The target was a DUF4232 domain-containing protein from Streptomyces.

Target sequence: MNYMVLEVNNHAGVDCNMPGFPRLRFDDAQAATPVYEDSKPQAVVTLAPGETAYAAIRTSSADGSGQNGYKATSLEVFLEGSDDSKSVELPGGSVYIDENAQVTYWQSDLSNALD

Starting nanobody, numbered sequentially along its chain: QVQLVESGGGLVQAGGSLRLSCAASGNDFWILRAGWYRQTPGSQRELVATITFSEKSPAGNTNYVDSVKGRFTISGDNAKNTVYLQMSSLKPEDTAVYYCNLIVYERGILEINDYWGQGTQVTVSS

Predicted starting complex, target first:
Amino acid sequence: MNYMVLEVNNHAGVDCNMPGFPRLRFDDAQAATPVYEDSKPQAVVTLAPGETAYAAIRTSSADGSGQNGYKATSLEVFLEGSDDSKSVELPGGSVYIDENAQVTYWQSDLSNALD
Amino acid sequence: QVQLVESGGGLVQAGGSLRLSCAASGNDFWILRAGWYRQTPGSQRELVATITFSEKSPAGNTNYVDSVKGRFTISGDNAKNTVYLQMSSLKPEDTAVYYCNLIVYERGILEINDYWGQGTQVTVSS
Repeated sequence: MNYMVLEVNNHAGVDCNMPGFPRLRFDDAQAATPVYEDSKPQAVVTLAPGETAYAAIRTSSADGSGQNGYKATSLEVFLEGSDDSKSVELPGGSVYIDENAQVTYWQSDLSNALD
Repeated sequence: QVQLVESGGGLVQAGGSLRLSCAASGNDFWILRAGWYRQTPGSQRELVATITFSEKSPAGNTNYVDSVKGRFTISGDNAKNTVYLQMSSLKPEDTAVYYCNLIVYERGILEINDYWGQGTQVTVSS
């Protein structure tokens, strides 16, 4: 597997905008995971109360061509325009990351991450 | 884990029809995209048809390789987690092992994974 998904649910009673893409830091990585620019939505995702936004993370190349891969045990997520981060539990406690990792823009519909 | 069961293959005369089914089962998942592929001995597996499910196209947005357009129809019922390939006007060159491929979001583990069926033989005789 080389895709994982971040979900963000709007638990507030008002609409919430989800601009840009999540800034990711795996373990102590010095650079944030690059964005997959072709995933940019036509309009900023807006979540009504109870709605969910998604970002897909390709953690490594499917063909194994990536260099400097390692097993990450932590993930911090920074929202657009914020210095605050949240720690995210990794499914299974760890995930294999290589230098070809990419993250999508926030999406209302996960099928958009496939292209 | 998602399990796939393919069915509907067999032997049919040229000009005939078959309907392939690919049923998925598992916990807390949904299908993002499905495809049918086919392979003959000594050749690479080739795409036949895809269907992508989205909010804008909940019944699915379809795409076909030119050699099957107008003869094959991919469809799906995401509520039943089943994808179909209706094959009509079959020709001997359609003889192959047909494989279902599903790209699913497994919400219980927050992963997008792809799954392949075991393959089902379609044989079209003259």

Every structure and binding outcome here was computed, and none was measured.

## Step 1: Charged residues in CDR3

The first replacements were R107→M/E111→T. The binder's R107 lay against the target's E7 and formed a salt bridge with it, while E111 only grazed target Y3, M4, V5 and P91.

Computed binding went down sharply, and the variant had no reliably predicted place on the target. Methionine is long like arginine but uncharged, so losing the salt bridge was a plausible cause, although E111→T may have contributed. The starting design remained the running best.

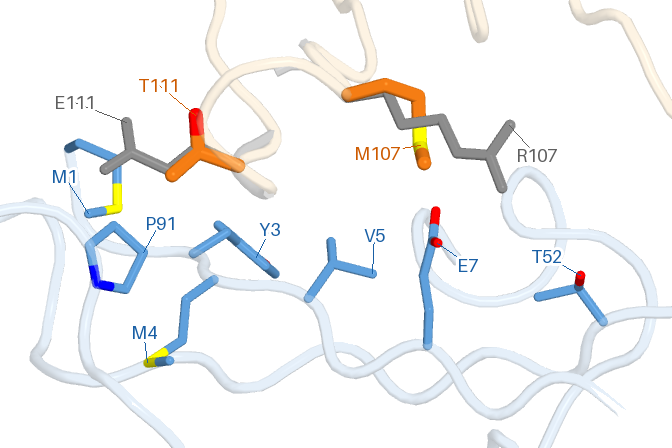
R107→M/E111→T overlaid on the earlier pose, with old side chains in gray, new ones in orange, and target residues including Y3, V5, E7 and P91 in blue. Dashes in these pictures mark polar contacts in a single prediction; a bond that most other predictions lack is treated as absent in the text.

## Step 2: Hydrophobic neighbors

Next came I109→M/L110→I. The binder's I109 brushed target P91. Its neighbor, binder L110, made a backbone-to-backbone hydrogen bond with target V5 and rested against target E7.

The pair sent computed binding far down and was dropped. No dependable complex emerged. Isoleucine branches closer to the backbone than leucine, which might have disturbed the pairing with V5, but the effects of the two replacements could not be separated.

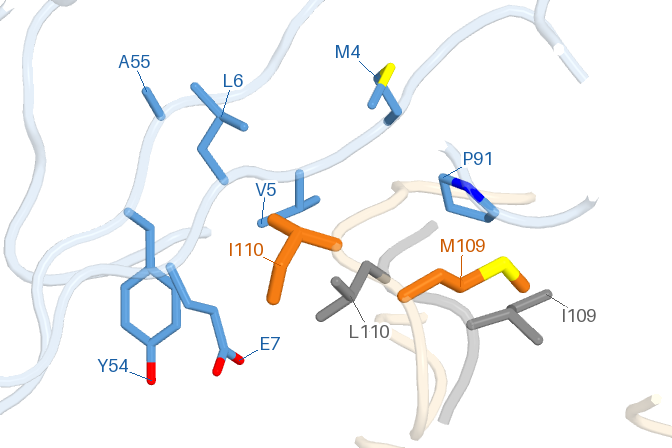
I109→M/L110→I superimposed on the earlier pose, near target V5, E7 and P91.

## Step 3: Positions 32 and 54

In L32→H/S54→R, the binder exchanged a CDR1 leucine that nestled against target L110 and L114, and a CDR2 serine in faint contact with target D109 and S111.

Computed binding fell steeply, leaving the starting design in place. The binding geometry became uncertain. A polar histidine was probably a poor partner for the target's leucines, and arginine may have needed more room than serine had left it.

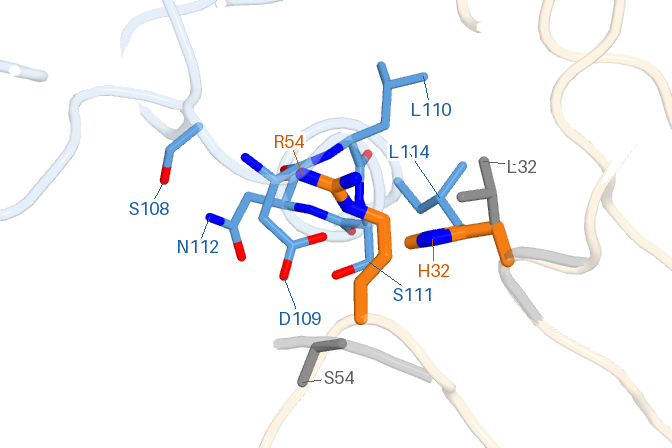
L32→H/S54→R placed on the earlier pose beside target D109, L110, S111 and L114.

## Step 4: Positions 30 and 54

This step combined W30→R/S54→T. Both binder residues had only glancing contacts, W30 with target Y54 and S54 with target D109 and S111.

Computed binding went up, and the variant became the running best. R30 stayed at the margin, near target Y54 and L110, while T54 settled against target D109. Elsewhere, binder F53 gained a backbone hydrogen bond to target S111, and the backbone of binder I112 paired with that of target Y3. Threonine keeps serine's hydroxyl and adds a methyl group, which may have tightened the fit, though R30 could share the credit.

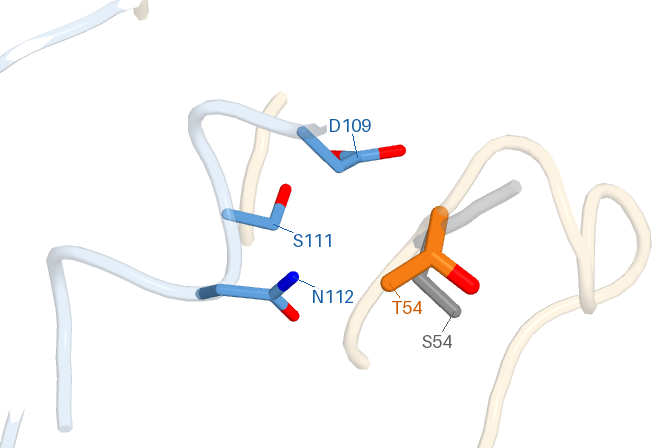
S54→T with target D109, S111 and N112.

## Step 5: Positions 33 and 52

The replacements R33→H/T52→N followed. Binder R33 leaned on target L114 and formed a salt bridge with target D115, whereas T52 just reached target S111.

The result was a large drop in computed binding, so neither was kept. The prediction offered no trustworthy contacts. Histidine is shorter than arginine and mostly neutral, which suggested that this acidic end of the target preferred a long, positive side chain.

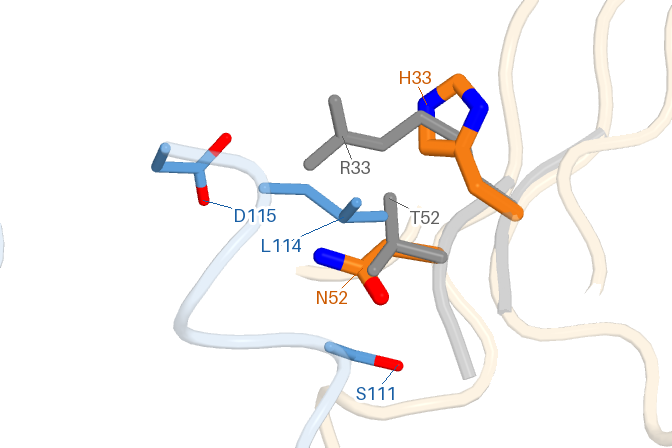
R33→H/T52→N overlaid on the earlier pose, with target S111, L114 and D115.

## Step 6: Positions 33 and 112

R33→G/I112→M again changed the arginine facing target L114 and D115. Binder I112, besides its backbone bond to target Y3, sat among the target's Y3, V5, L110 and L114.

Computed binding went far down, and the running best stood. The variant could not be placed with confidence. Glycine removed both the charge and the reach of arginine, while flexible methionine may have filled the hydrophobic patch less well than compact isoleucine. Either could account for the loss.

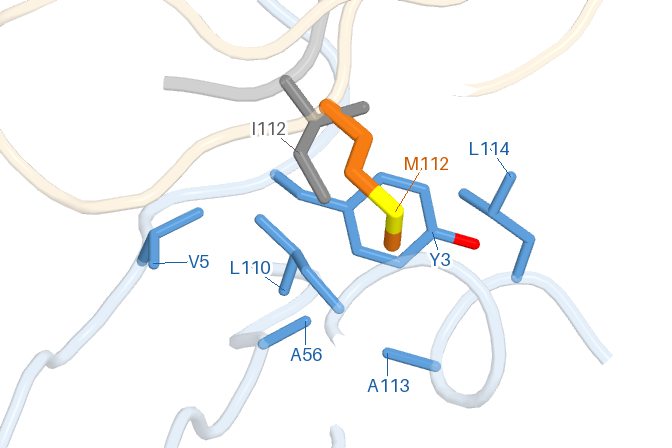
I112→M on the earlier pose, among target Y3, V5, L110 and L114.

## Step 7: Positions 107 and 112

With R107→Y/I112→T, both changes lay in CDR3. R107 supplied the salt bridge to target E7, and I112 covered the target's Y3, V5, L110 and L114.

Down went computed binding, by a wide margin, and the pair was discarded. No convincing arrangement was predicted. Tyrosine cannot offset a glutamate's charge, and threonine keeps isoleucine's branching but is smaller and polar, so both an ionic contact and hydrophobic packing may have suffered.

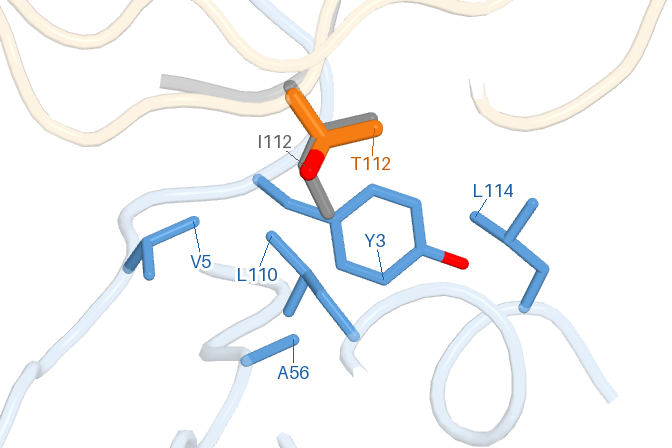
I112→T superimposed on the earlier pose, with target Y3, V5, A56, L110 and L114.

## Step 8: Positions 52 and 103

The next pair was T52→K/I103→Y. Binder T52 made only light contact with target S111, and I103 in CDR3 rested on target L114.

This time computed binding rose, and both replacements joined the running best. K52 stretched along target S111 and N112, hydrogen-bonded to N112 and formed a salt bridge with target D115. Y103 kept the contact with L114, and binder L32 now also pressed on S111. Lysine's length and charge offered the most visible explanation, although the tyrosine's contribution was not isolated.

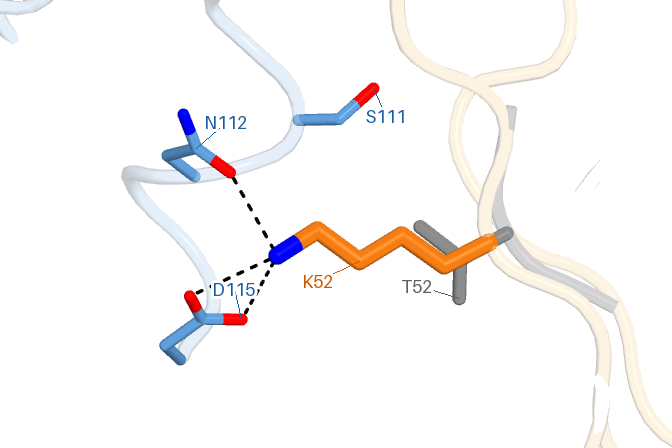
T52→K beside target S111, N112 and D115.

## Step 9: Positions 53 and 113

F53→W/N113→G altered a binder phenylalanine whose backbone hydrogen-bonded to target S111, and a binder asparagine that skimmed target M1.

Computed binding dropped heavily, and the variant was set aside. Its position on the target was unresolved, and the earlier contacts did not explain why. One possibility is that glycine loosened the backbone next to binder I112.

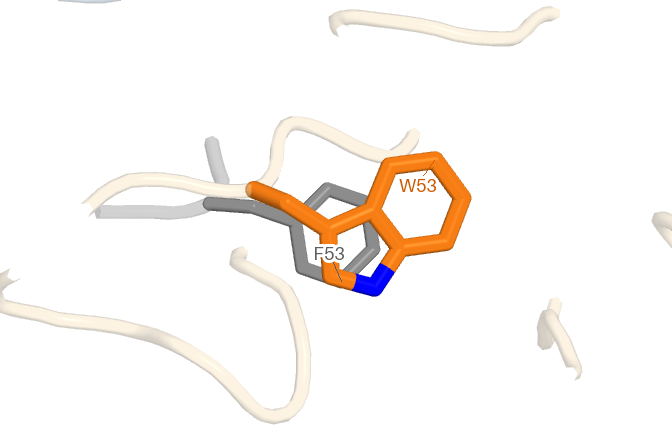
F53→W, with no target residue near enough to be drawn.

## Step 10: Positions 32 and 109

Both replacements in L32→F/I109→L exchanged one hydrophobic residue for another. Binder L32 fitted against target L110, S111 and L114, while I109 lay at the edge of target P91.

A steep fall in computed binding left the running best unchanged. There was no credible complex to inspect. The phenylalanine ring may have been too bulky for the leucine's space, though an effect of position 109 on the shape of CDR3 was also possible.

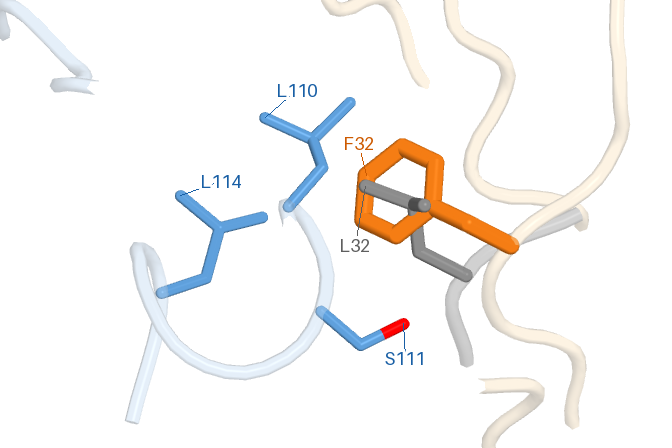
L32→F with target L110, S111 and L114.

## Step 11: Neighbors in CDR2

This step introduced F53→R/T54→H. Binder F53 bonded through its backbone to target S111, and T54 sat against target D109.

Computed binding went down, and the pair was not carried forward. R53 preserved the backbone bond, but H54 only brushed target D109, S111 and N112. Binder K52 also lost its packing against N112, and binder D114 lost a hydrogen bond to the backbone of target M1. The larger histidine may have kept CDR2 from seating as closely as threonine allowed.

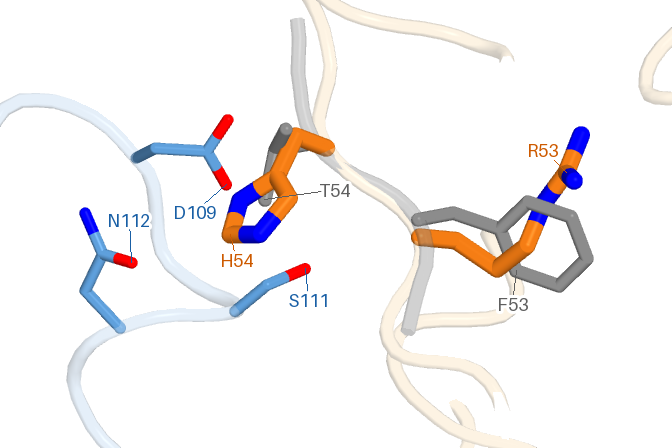
F53→R/T54→H near target D109, S111 and N112.

## Step 12: Positions 55 and 109

Then came E55→G/I109→V. Binder E55 made a backbone hydrogen bond to target D109, with their negative charges close together. Binder I109 scarcely met target P91.

The change brought computed binding down, so the running best held. G55 retained the backbone bond, V109 still grazed P91, and binder E111 gained packing on target M1. However, binder T54 lost its close fit with D109, and binder D114 its bond to M1. Any relief from charge repulsion may have been outweighed by a more flexible loop or by the valine replacement.

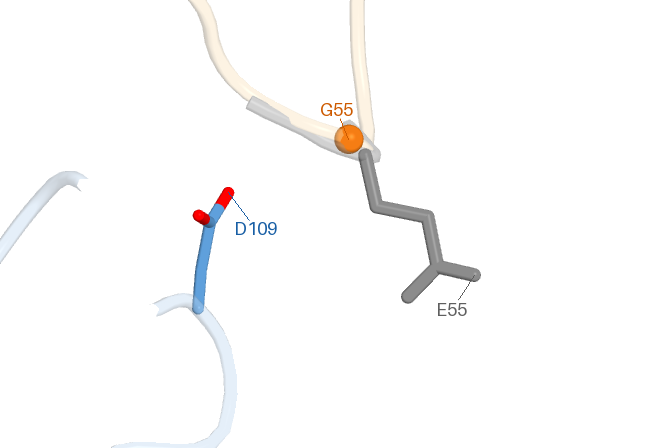
E55→G beside target D109.

## Step 13: A pair in CDR1

R30→F/L32→P changed a binder arginine loosely touching target Y54 and L110, along with the leucine seated on target L110, S111 and L114.

Computed binding went down a long way, and both replacements were rejected. F30 made only weak contact with target L110 and S111. P32 still met S111 and L114 and added a backbone hydrogen bond to S111, but it no longer packed against target L110. New packing of binder Y105 on target E7 and binder E111 on target P91 did not compensate. Proline's shorter reach and constrained backbone were likely contributors.

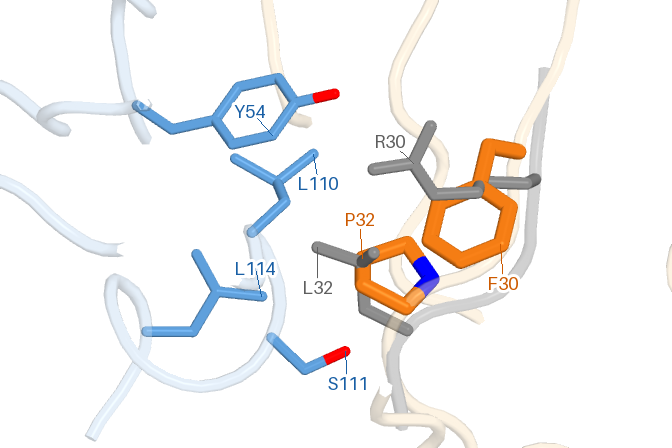
R30→F/L32→P with target Y54, L110, S111 and L114.

## Step 14: Positions 33 and 114

R33→K/D114→E preserved the charge at both positions. Binder R33 lay on target L114 and formed a salt bridge with target D115, while binder D114 hydrogen-bonded to the backbone of target M1.

Computed binding moved up, giving a new running best. K33 hydrogen-bonded to the backbone of D115 in place of arginine's contacts, and E114 only lightly touched target M1 and N2. Binder K52 gave up its contacts with target N112 and bonded to the backbone of target L114. The salt bridge from position 33 thus appeared dispensable. The lysines may have suited the backbone oxygens at this end of the target, but the contacts did not clearly explain the gain.

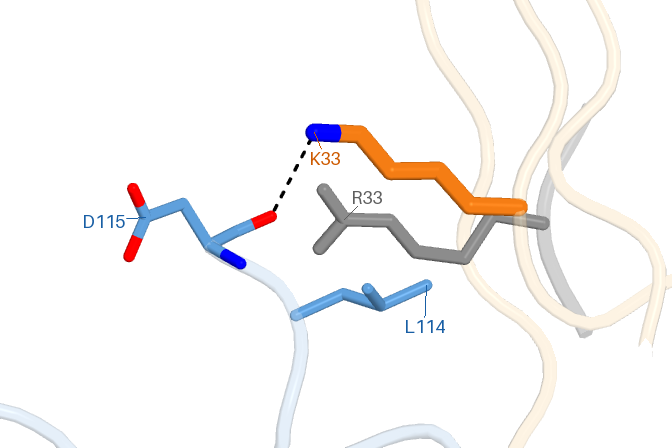
R33→K beside target L114 and D115.

## Step 15: Positions 52 and 105

K52→T/Y105→W restored the original threonine in CDR2 and enlarged an aromatic residue in CDR3. K52 had touched target S111 and bonded to the backbone of target L114. Y105 had rested on target V5 and L110 and hydrogen-bonded to target E7.

Computed binding plunged, and the running best was retained. No reliable binding mode was found. Tryptophan is bulkier than tyrosine and lacks its hydroxyl. Since earlier designs had accommodated T52, W105 was the stronger suspect, though losing the lysine probably cost something too.

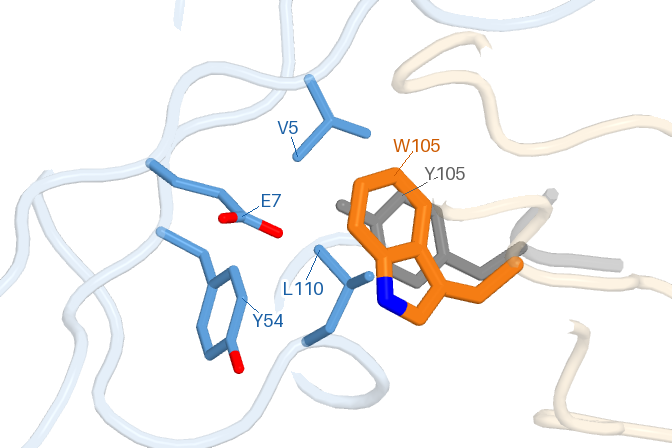
Y105→W among target V5, E7, Y54 and L110.

## Step 16: Positions 112 and 114

The replacements here were I112→L/E114→N. Binder I112 paired with the backbone of target Y3 and nestled among target Y3, V5, L110 and L114. Binder E114 made passing contact with target M1 and N2.

Computed binding went down greatly, and the variant was not kept. Its placement was too uncertain to read contacts from. Leucine differs from isoleucine only in its branching, so the patch may have been sensitive to shape, but removing the charge at binder position 114 could also have mattered.

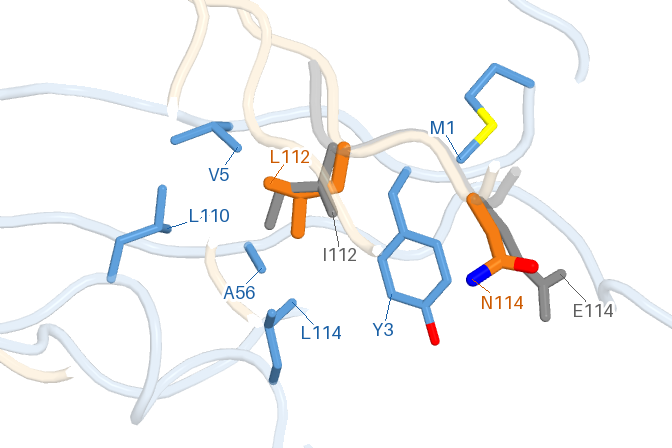
I112→L/E114→N with target M1, Y3, V5, L110 and L114.

## The resulting design

The best design overall came from step 14 and carried W30→R/R33→K/T52→K/S54→T/I103→Y/D114→E. Its computed binding was far above that of the starting nanobody, and its interface was predicted with confidence.

Final sequence: QVQLVESGGGLVQAGGSLRLSCAASGNDFRILKAGWYRQTPGSQRELVATIKFTEKSPAGNTNYVDSVKGRFTISGDNAKNTVYLQMSSLKPEDTAVYYCNLYVYERGILEINEYWGQGTQVTVSS

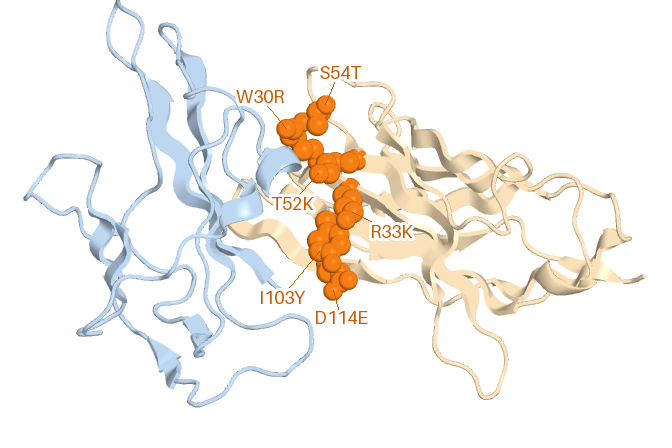
The whole final complex, with the target in pale blue, the binder in pale orange and side chains that differ from the start as orange spheres.

## What this target wants from a binder

Because replacements always came in pairs, preferences at single positions remain inferences. The predictions favored close hydrophobic cover of the target's Y3, V5, L110 and L114. The binder supplied it with leucine at 32, isoleucine at 112 and tyrosines at 103 and 105, the latter also hydrogen-bonding to target E7. Alongside, binder L110 and I112 paired backbone to backbone with the target strand at V5 and Y3.

Around target D109 to D115, the predictions favored long, positive side chains at binder positions 33 and 52, with lysine at both in the best design. They also favored a small threonine at 54, flanked by backbone hydrogen bonds from 53 and 55. Arginine at binder position 107 seemed worth keeping, although its salt bridge to E7 was not among the final contacts.

The changes to avoid, on these predictions, were reshaping binder residues 32, 105, 110 or 112, removing the positive charge at 33 or 107, putting a bulky residue at 54, and introducing glycine into the binding loops. Even swaps between leucine and isoleucine appeared in variants whose computed binding went far down.